# Nanobody substitutions against a Xanthobacter DUF541 domain-containing protein

Target, the DUF541 domain-containing protein from Xanthobacter (possibly a single domain of it): MGARELVPPQRGIYVGSIYYVSEPPTAQLETPTNLESLCDTQPDLKIYGVANPVPETVADINLLLDTRLQGSLAGLSTQLISLGLSGNVGDYYEYKLTNVSKYAISEASAQTVFEGMARQTACNRAIARHASQGIYQIKATYVGDLVFQRKQGAGVDASVSAKLGKVEPTVKATFSRTLNLGFSGKGLVFSFVPILRTPAIPRS

Starting nanobody, numbered sequentially like the target and not by an antibody scheme: QVQLVESGGGLVQAGGSLRLSCAASGFTVNDGFMYWYRQAPGKEREWVAAINPGDDYTEYADSVKGRFTISRDNAKNTVYLQMNSLKPEDTAVYYCYVLLKRGYWGQGTQVTVSA

Modelled complex:
């Protein structure tokens, strides 16, 4: 069971895709991008005779500012204080996912996709070389648009709103740079549900 | 219930030969991708050889090509690893692995090659 969180959210995580956990063998998963590159898997599951998942709308999700993002934003603390504001960016801004959708396939469909991948020579070789590290398949993903915006009620006072307007471009630029968002921050996978395909072998 | 039981390991001098067996139950070996792996002390488990379901297509790790042969006996539901020209660096626990709907490991058999 158990959904796993991706921090930060990212692209290139597809329902039906297979990956391995590089180190150590635990319940937590690293990003699966390495395994996906070893199995040339298309996002279109119809090539395996399986219907593509239909998105299911899910509520927006507030995300915690991670240590890296907080550190990058800490340089703005002095600037906020000099304007007479709290030095904590999190008092005025929120980090959330909007337009959240769940994409999922049944256990039976996941099995059909897995068997189809395993019959492809290049994918079979990748599975063989990494089987001792554990093989997981993605049954479901949660996808959304990453937004860094003012909290509801932040800047209700016109003076506070004007002060926030002075720093907001810098705050947004710092956020975008820290998360390496070369795109709009749309369509990011932030969570997934794995299926264990091969248990990891503990290193001796 | 899928089970794999390896046998045939032991102590052998360099240059010698051994044949490992992987007896399968709960499935037909011709239906699965069958593999041999090995793990030396302090090292990661490494792939050694593979044989595809349905045909006799085989592949080998570079370190064992020309010395090791994987084969299948459908009547005995068993996969073999014939190991010739053994070297001390072939010393390891050898594991059978099958890829079906998921992967399954055997418990391994020890091969020790003395100088």
């Amino acid at each position: 069971m158990g959904a796993r969180e991706l921090v930060p959210p990212q692209r290139g995580i597809y329902v039906g895709s297979i990956y391995y956990v590089s180190e150590p063998p635990t319940a937590q998963l690293e990003t699966p991008t390495n395994l996906e590159s070893l199995c040339d898997t298309q996002p279109d599951l119809k090539i395996y005779g399986v219907a593509n998942p239909v998105p299911e709308t899910v509520a927006d999700i507030n995300l915690l500012l991670d240590t890296r993002l907080q550190g990058s934003l800490a340089g703005l603390s002095t600037q906020l204080i000099s304007l007479g504001l709290s030095g904590n960016v999190g008092d005025y801004y929120e980090y959330k996912l909007t337009n959240v959708s769940k994409y999922a396939i049944s256990e039976a469909s996941a099995q059909t996709v897995f068997e189809g991948m395993a019959r492809q020579t290049a994918c079979n070789r990748a599975i063989a070389r990494h089987a001792s590290q554990g093989i997981y398949q993605i049954k479901a993903t949660y996808v959304g648009d990453l937004v860094f915006q003012r909290k509801q009620g932040a800047g209700v006072d016109a003076s506070v709103s004007a002060k926030l307007g002075k720093v907001e471009p810098t705050v947004k630029a710092t956020f975008s740079r820290t998360l390496n968002l070369g795109f709009s921050g749309k369509g990011l996978v932030f969570s997934f549900v794995p299926i264990l395909r091969t248990p990891a072998i503990p290193r001796s | 219930q899928v089970q794999l039981v390896e046998s045939g390991g032991g102590l052998v001098q360099a240059g010698g030969s051994l044949r490992l067996s992987c007896a399968a139950s709960g499935f037909t070996v011709n239906d699965g991708f069958m593999y041999w792996y090995r793990q030396a002390p302090g090292k990661e488990r490494e792939w050694v050889a593979a044989i595809n379901p349905g045909d006799d297509y085989t592949e080998y790790a570079d370190s064992v090509k020309g010395r090791f042969t994987i084969s299948r006996d459908n009547a005995k539901n068993t996969v073999y690893l014939q190991m010739n020209s053994l070297k001390p660096e072939d010393t390891a626990v050898y594991y059978c692995y099958v890829l079906l709907k998921r992967g399954y490991w055997g418990q391994g058999t020890q091969v020790t090659v003395s100088a």

All structures and binding effects described here were computed predictions, not measurements.

1. When F33L+Y35F was modeled, the complex was destabilized relative to the starting design, which remained the template for further substitutions. In the binder's CDR1, Phe33 had rested against target Ala118 and Arg119, while Tyr35 touched Ala128 and hydrogen-bonded to Asn124, all in a helical part of the target. The variant could not be placed reliably. Leucine lacks the flat ring and phenylalanine the hydroxyl, so either loss may have mattered.

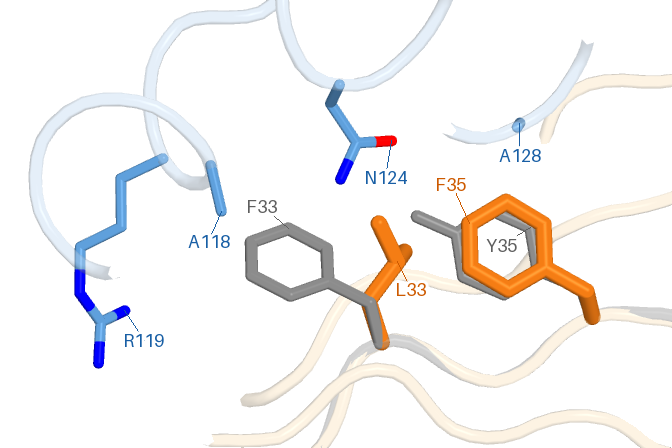
F33L+Y35F laid onto the template's pose near target Ala118, Arg119, Asn124 and Ala128, with old side chains gray, new ones orange and target residues blue. Only one of the repeated predictions is pictured each time, with dashes for its possible hydrogen bonds; the description keeps to bonds found in a majority of the models.

2. The Y35E+Y97R variant was predicted to be less able to bind, and the template was kept. Tyr97, in the binder's CDR3, had lain against target Ala131 and Thr198 and hydrogen-bonded to the latter. No dependable binding mode emerged. Both substitutions put a charge where a ring had covered a target alanine, probably a poor exchange because a methyl group offers a charge no partner.

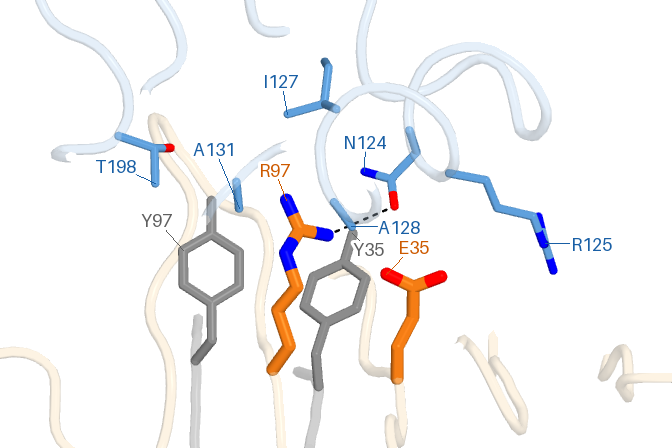
Y35E+Y97R with target Asn124, Ala128, Ala131 and Thr198.

3. For G103H, the predicted call was reduced binding, so it was dropped. Gly103 in CDR3 had formed a backbone-to-backbone hydrogen bond with Arg197 on a target strand, and the variant had no well-defined position on the target. Histidine retains the backbone groups needed for that bond, which suggested that the site required glycine's small size or conformational freedom.

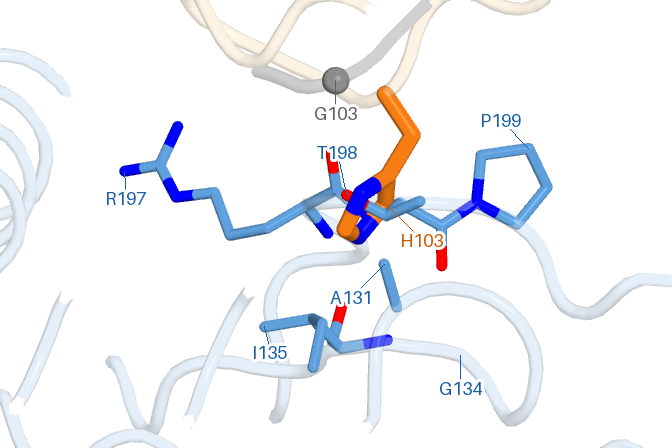
G103H laid onto the template's pose beside target Arg197, Thr198 and Pro199.

4. Looking at F33N+Y97Q, the predicted binding verdict was unfavorable, and the template stood. The binder's ring against target Ala118 and Arg119 and its ring against Ala131 and Thr198 both became amides, and the docking was uncertain. Amides can hydrogen-bond but offer little nonpolar surface, a plausible cost at either site.

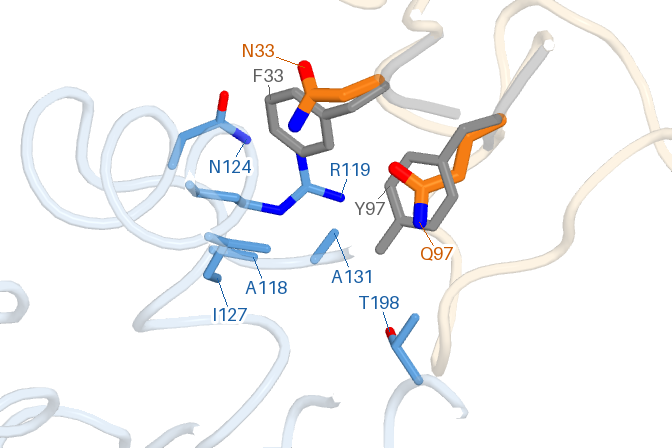
F33N+Y97Q laid onto the template's pose near target Ala118, Arg119, Ala131 and Thr198.

5. With L100Q+K101L+R102L+G103H, the modeled interaction suffered, and none of the four was kept. In the template's CDR3, Leu100 had grazed target Gln111 and Phe114, Lys101 had touched Gln111 and bonded through its backbone to Arg197, and Arg102 had lain along Arg197. The variant gave no trustworthy arrangement. Since G103H was unfavorable alone, little could be inferred about the other three.

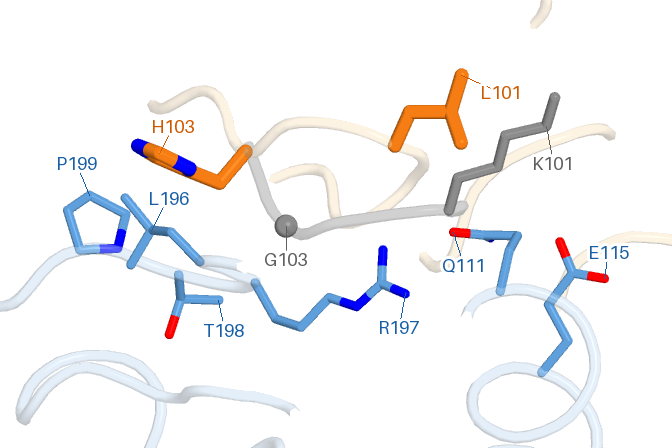
G103H and K101L with target Gln111, Leu196, Arg197 and Thr198.

6. Of the template and the L99I+G103P variant, the better predicted binder was the template, which was retained. Leu99 in CDR3 had made hydrophobic contact with target Phe114 and Ile127; the variant's contacts could not be established. Isoleucine preserves that nonpolar character, whereas proline restricts the backbone and has no amide hydrogen to donate. G103P, at the pairing with target Arg197, was therefore the likelier cause.

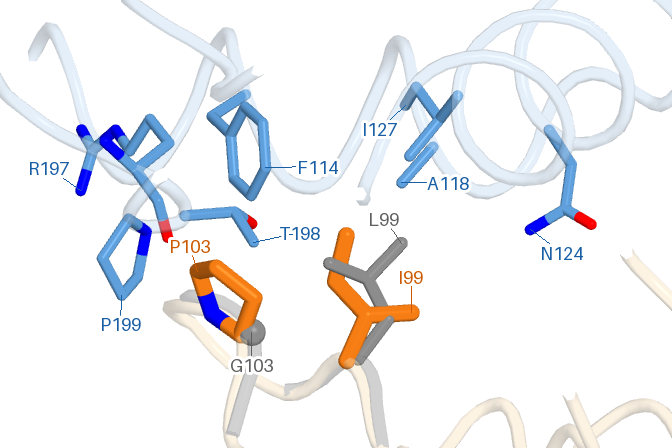
L99I+G103P laid onto the template's pose near target Phe114, Ile127 and Arg197.

7. When G103E was modeled, the complex was destabilized, and the template was unchanged. A carboxylate might have complemented target Arg197, yet the glycine's backbone pairing gave way to an unresolved placement. With histidine and glutamate each unfavorable alone, the difficulty seemed to lie in having a side chain here, whatever its charge.

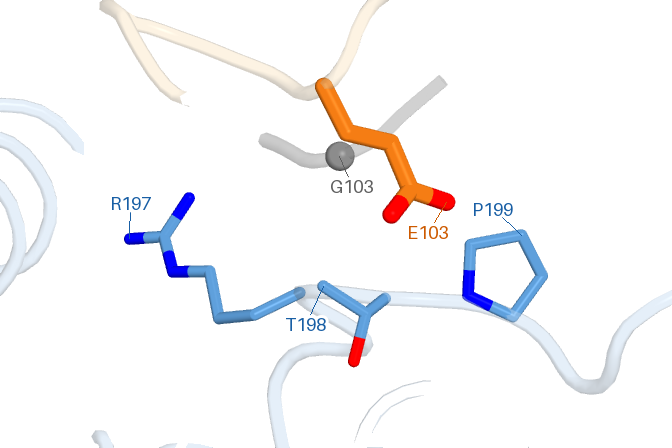
G103E beside target Arg197, Thr198 and Pro199.

8. The Y35Q+K101T+R102D+G103H variant was expected to bind less well and was set aside. It altered both the binder tyrosine bonded to target Asn124 and the CDR3 stretch running along Arg197, and no convincing complex resulted. Removing two positive charges near that arginine did not rescue a design containing G103H, though Y35Q may have added its own penalty.

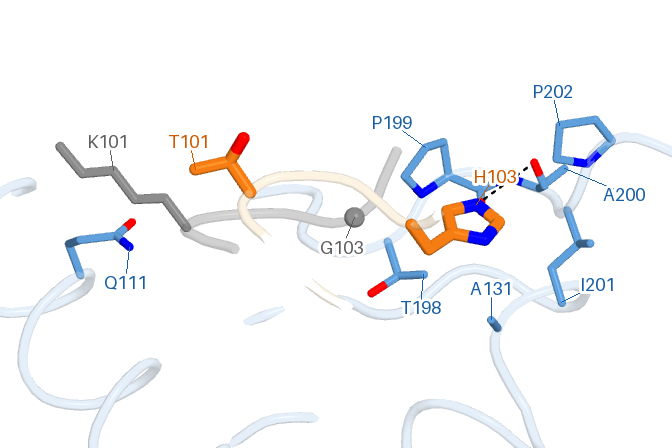
G103H and K101T with target Gln111, Thr198, Pro199 and Ile201.

9. For F33Y+Y35Q+E59P+L99T, the prediction was weaker binding, and the template stayed. Glu59 in the binder's CDR2 had formed a salt bridge with target Arg125, which proline cannot make. Threonine offered less hydrophobic surface than Leu99 had to target Phe114 and Ile127, and both CDR1 rings were altered. The variant's orientation was uncertain, and the four effects could not be separated.

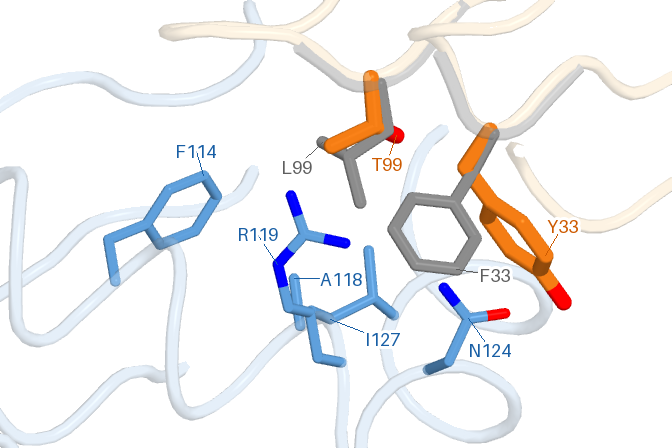
F33Y and L99T laid onto the template's pose near target Phe114, Ala118, Arg119 and Ile127.

10. Looking at F33N+E59V, the computed verdict was unfavorable, so neither was carried forward. The binder lost the ring that lay against target Arg119 and the carboxylate that paired with Arg125, and it found no reliable fit. Aromatic faces and acids both suit arginine, so each loss could have contributed.

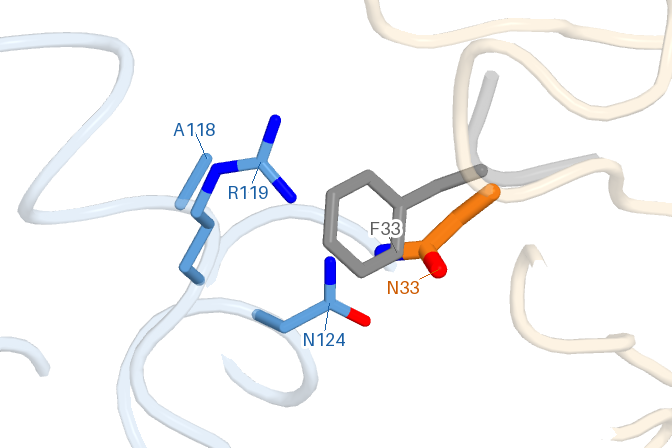
F33N laid onto the template's pose near target Ala118, Arg119 and Asn124.

11. With Y97H+K101E, the predicted interaction benefited greatly, and this variant became the template. His97 only brushed target Ala131 and Thr198, without the tyrosine's hydrogen bond. Glu101 kept the lysine's contact with target Gln111 and its backbone bond to Arg197. Elsewhere, binder Tyr35 and Asn52 gained hydrogen bonds to target Arg125, and Phe33 traded contact with Ala118 for Thr121. The contacts at the substituted positions did not explain so large a gain. One possibility was that replacing a positive charge with a negative one suited this arginine-rich surface.

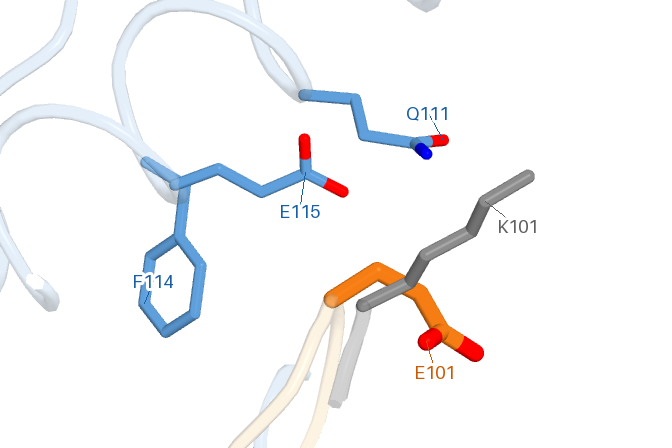
K101E near target Gln111, Phe114 and Glu115.

12. Between the new template and Y35D+G103S, the template was by far the better predicted binder and was kept. Its Tyr35 hydrogen-bonded to target Asn124 and Arg125 and covered Ala128, while its Gly103 backbone bonded to both Arg197 and Thr198. The variant could not be positioned with any certainty. Aspartate probably lacked the tyrosine's reach, and even serine may have been too large at 103.

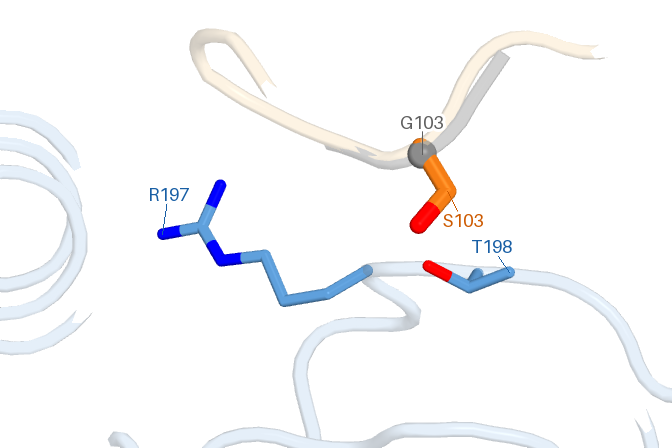
G103S laid onto the template's pose beside target Arg197 and Thr198.

13. When L99Y+G103M was modeled, the complex was strongly destabilized, and both were discarded. The template's Leu99 had nestled among target Phe114, Ala118 and Ile127, where a tyrosine may have been too bulky. No credible binding mode was available to confirm this, and the earlier results at Gly103 suggested that methionine alone could have accounted for the loss.

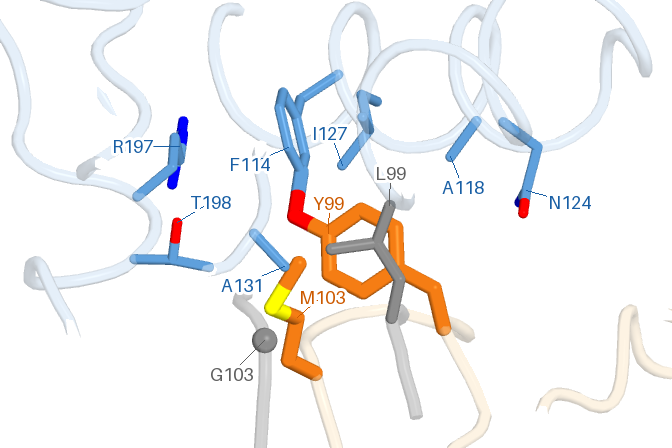
L99Y+G103M with target Phe114, Ala118, Ile127, Arg197 and Thr198.

14. The N52P variant was predicted to be much less able to bind, leaving the template in place. Asn52 in CDR2 had hydrogen-bonded to target Arg125, and the variant had no settled placement. The starting design had docked without that bond, so its loss seemed an incomplete explanation. A proline directly before the binder's Pro53 may have distorted the loop.

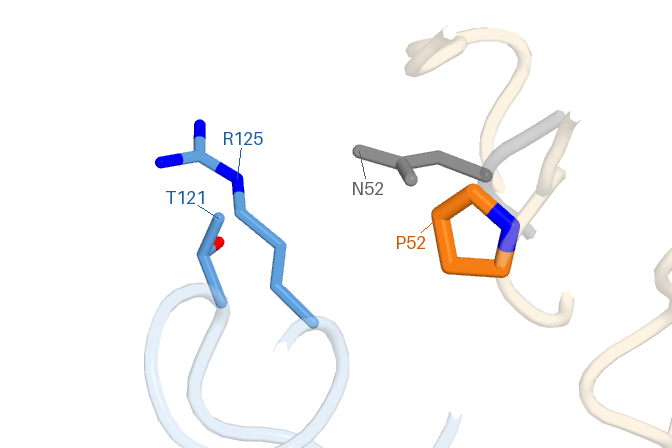
N52P near target Thr121 and Arg125.

15. For H97Y, the predicted call was enhanced binding, and the variant became the template. Where histidine had made only glancing contact, the restored tyrosine lay against target Ala128, Ala131 and Thr198 and regained the hydrogen bond to Thr198. Binder Leu99 also reached target Asn124. The longer ring system apparently filled the space between helix and strand better. This design differed from the start only by K101E, so that substitution could now be credited with the large predicted gain in variant 11.

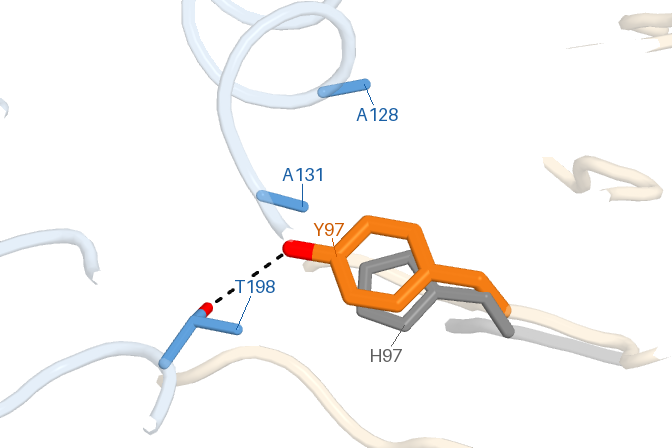
H97Y with target Ala128, Ala131 and Thr198.

16. Looking at N52F+G54R+Y57R+R102G, the predicted verdict was about neutral, and the template was retained. The binder shifted on the target. In CDR2, Phe52 gave up the bond to target Arg125 and leaned on Arg119 and Asn124. Arg54 formed a salt bridge with target Glu115, where glycine had made no steady contact, but also approached the like-charged Arg119. Arg57 bonded to the Arg119 backbone, whereas the tyrosine had only skimmed Arg125. In CDR3, Gly102 lost most of the contact with target Arg197. Binder Phe33 moved from Thr121 and Asn124 to Glu115 and Ala118, and Tyr35 lost its bond to Arg125 while pressing closer to Asn124. Gains and losses appeared to cancel.

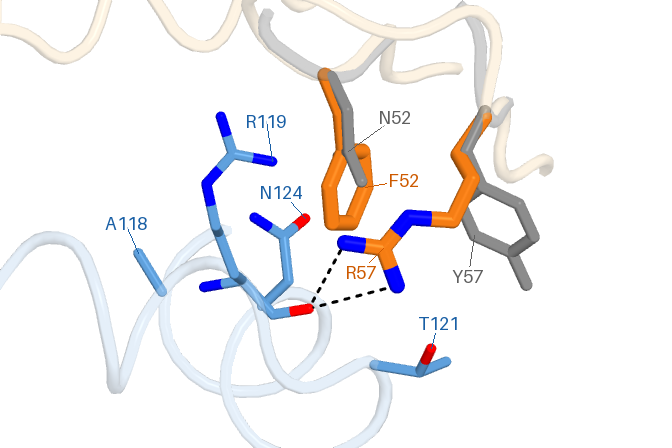
N52F and Y57R near target Ala118, Arg119, Thr121 and Asn124, with the template laid onto the variant's pose.

17. With N52L+Y57R+L99I+R102V, the predicted interaction benefited, and all four were carried forward. The binder again shifted, with the same movement of Phe33 and loss of the Tyr35 bond to target Arg125, while framework Trp47 gained contact with that arginine. Leu52 exchanged its predecessor's hydrogen bond for contact with target Arg119, and Arg57 bonded to the Arg119 backbone despite the nearby like charge. Ile99 kept target Phe114 and gained Thr198, leaving Ala118, Asn124 and Ile127. Val102 touched target Leu196, Arg197 and Pro199, where arginine had met only Arg197. Valine's nonpolar, strand-favoring side chain plausibly suited that stretch, but no single substitution was isolated as the cause.

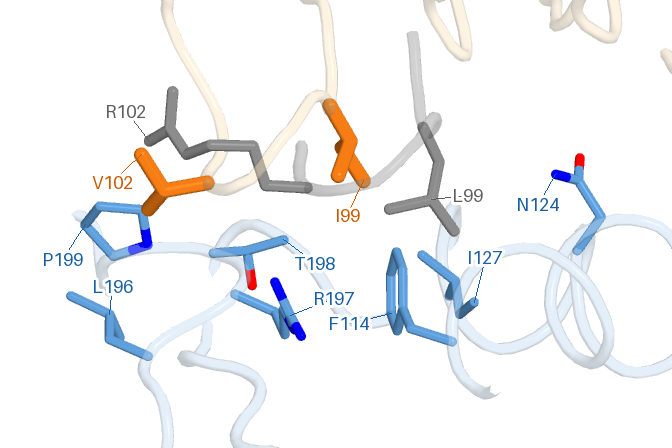
L99I and R102V with target Phe114, Leu196, Arg197, Thr198 and Pro199.

Variant 17 was the best design overall, with a confidently modeled interface and far better predicted binding than the start. It carried N52L+Y57R+L99I+K101E+R102V.

Final nanobody: QVQLVESGGGLVQAGGSLRLSCAASGFTVNDGFMYWYRQAPGKEREWVAAILPGDDRTEYADSVKGRFTISRDNAKNTVYLQMNSLKPEDTAVYYCYVILEVGYWGQGTQVTVSA

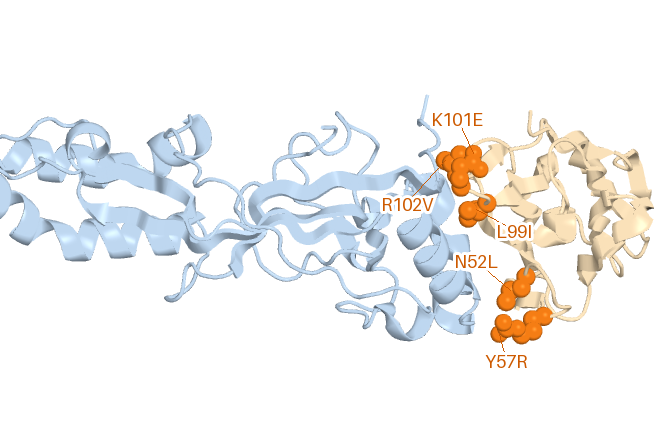
The whole final complex, with the target pale blue, the binder pale orange and side chains that differ from the start shown as orange spheres.

The predictions favored a binder that spanned the target's helical surface and the neighboring strand. Along the strand, they favored glycine at binder position 103 for backbone pairing with target Arg197, and glutamate over lysine at 101, the largest gain traceable to one substitution. Tyrosine was preferred to histidine at 97, against target Ala131 and Thr198. The best design also had aliphatic side chains at 99, facing target Phe114, and at 102, facing Leu196 and Pro199.

On the helical surface, the favored designs kept binder Phe33 against target Arg119, Tyr35 bonded to Asn124, and an acid at 59 paired with Arg125, although these positions were only ever changed in combination. In the final model, binder Leu52, Pro53, Asp55 and Arg57 converged on target Arg119, with Asp55 supplying a salt bridge. Framework residues, never varied, completed the interface: Tyr37 and Trp47 on target Ala128, Arg45 and Trp105 on Ile201, and Glu44 paired with Arg203.

The predictions argued against any tested side chain at binder position 103, against proline at 52 and, less directly, against trading the rings at 33, 35 and 97 for charged or small polar groups. Overall, they favored nonpolar cover for the target's hydrophobic residues, acids near its arginines, and a CDR3 backbone free to pair with its strand.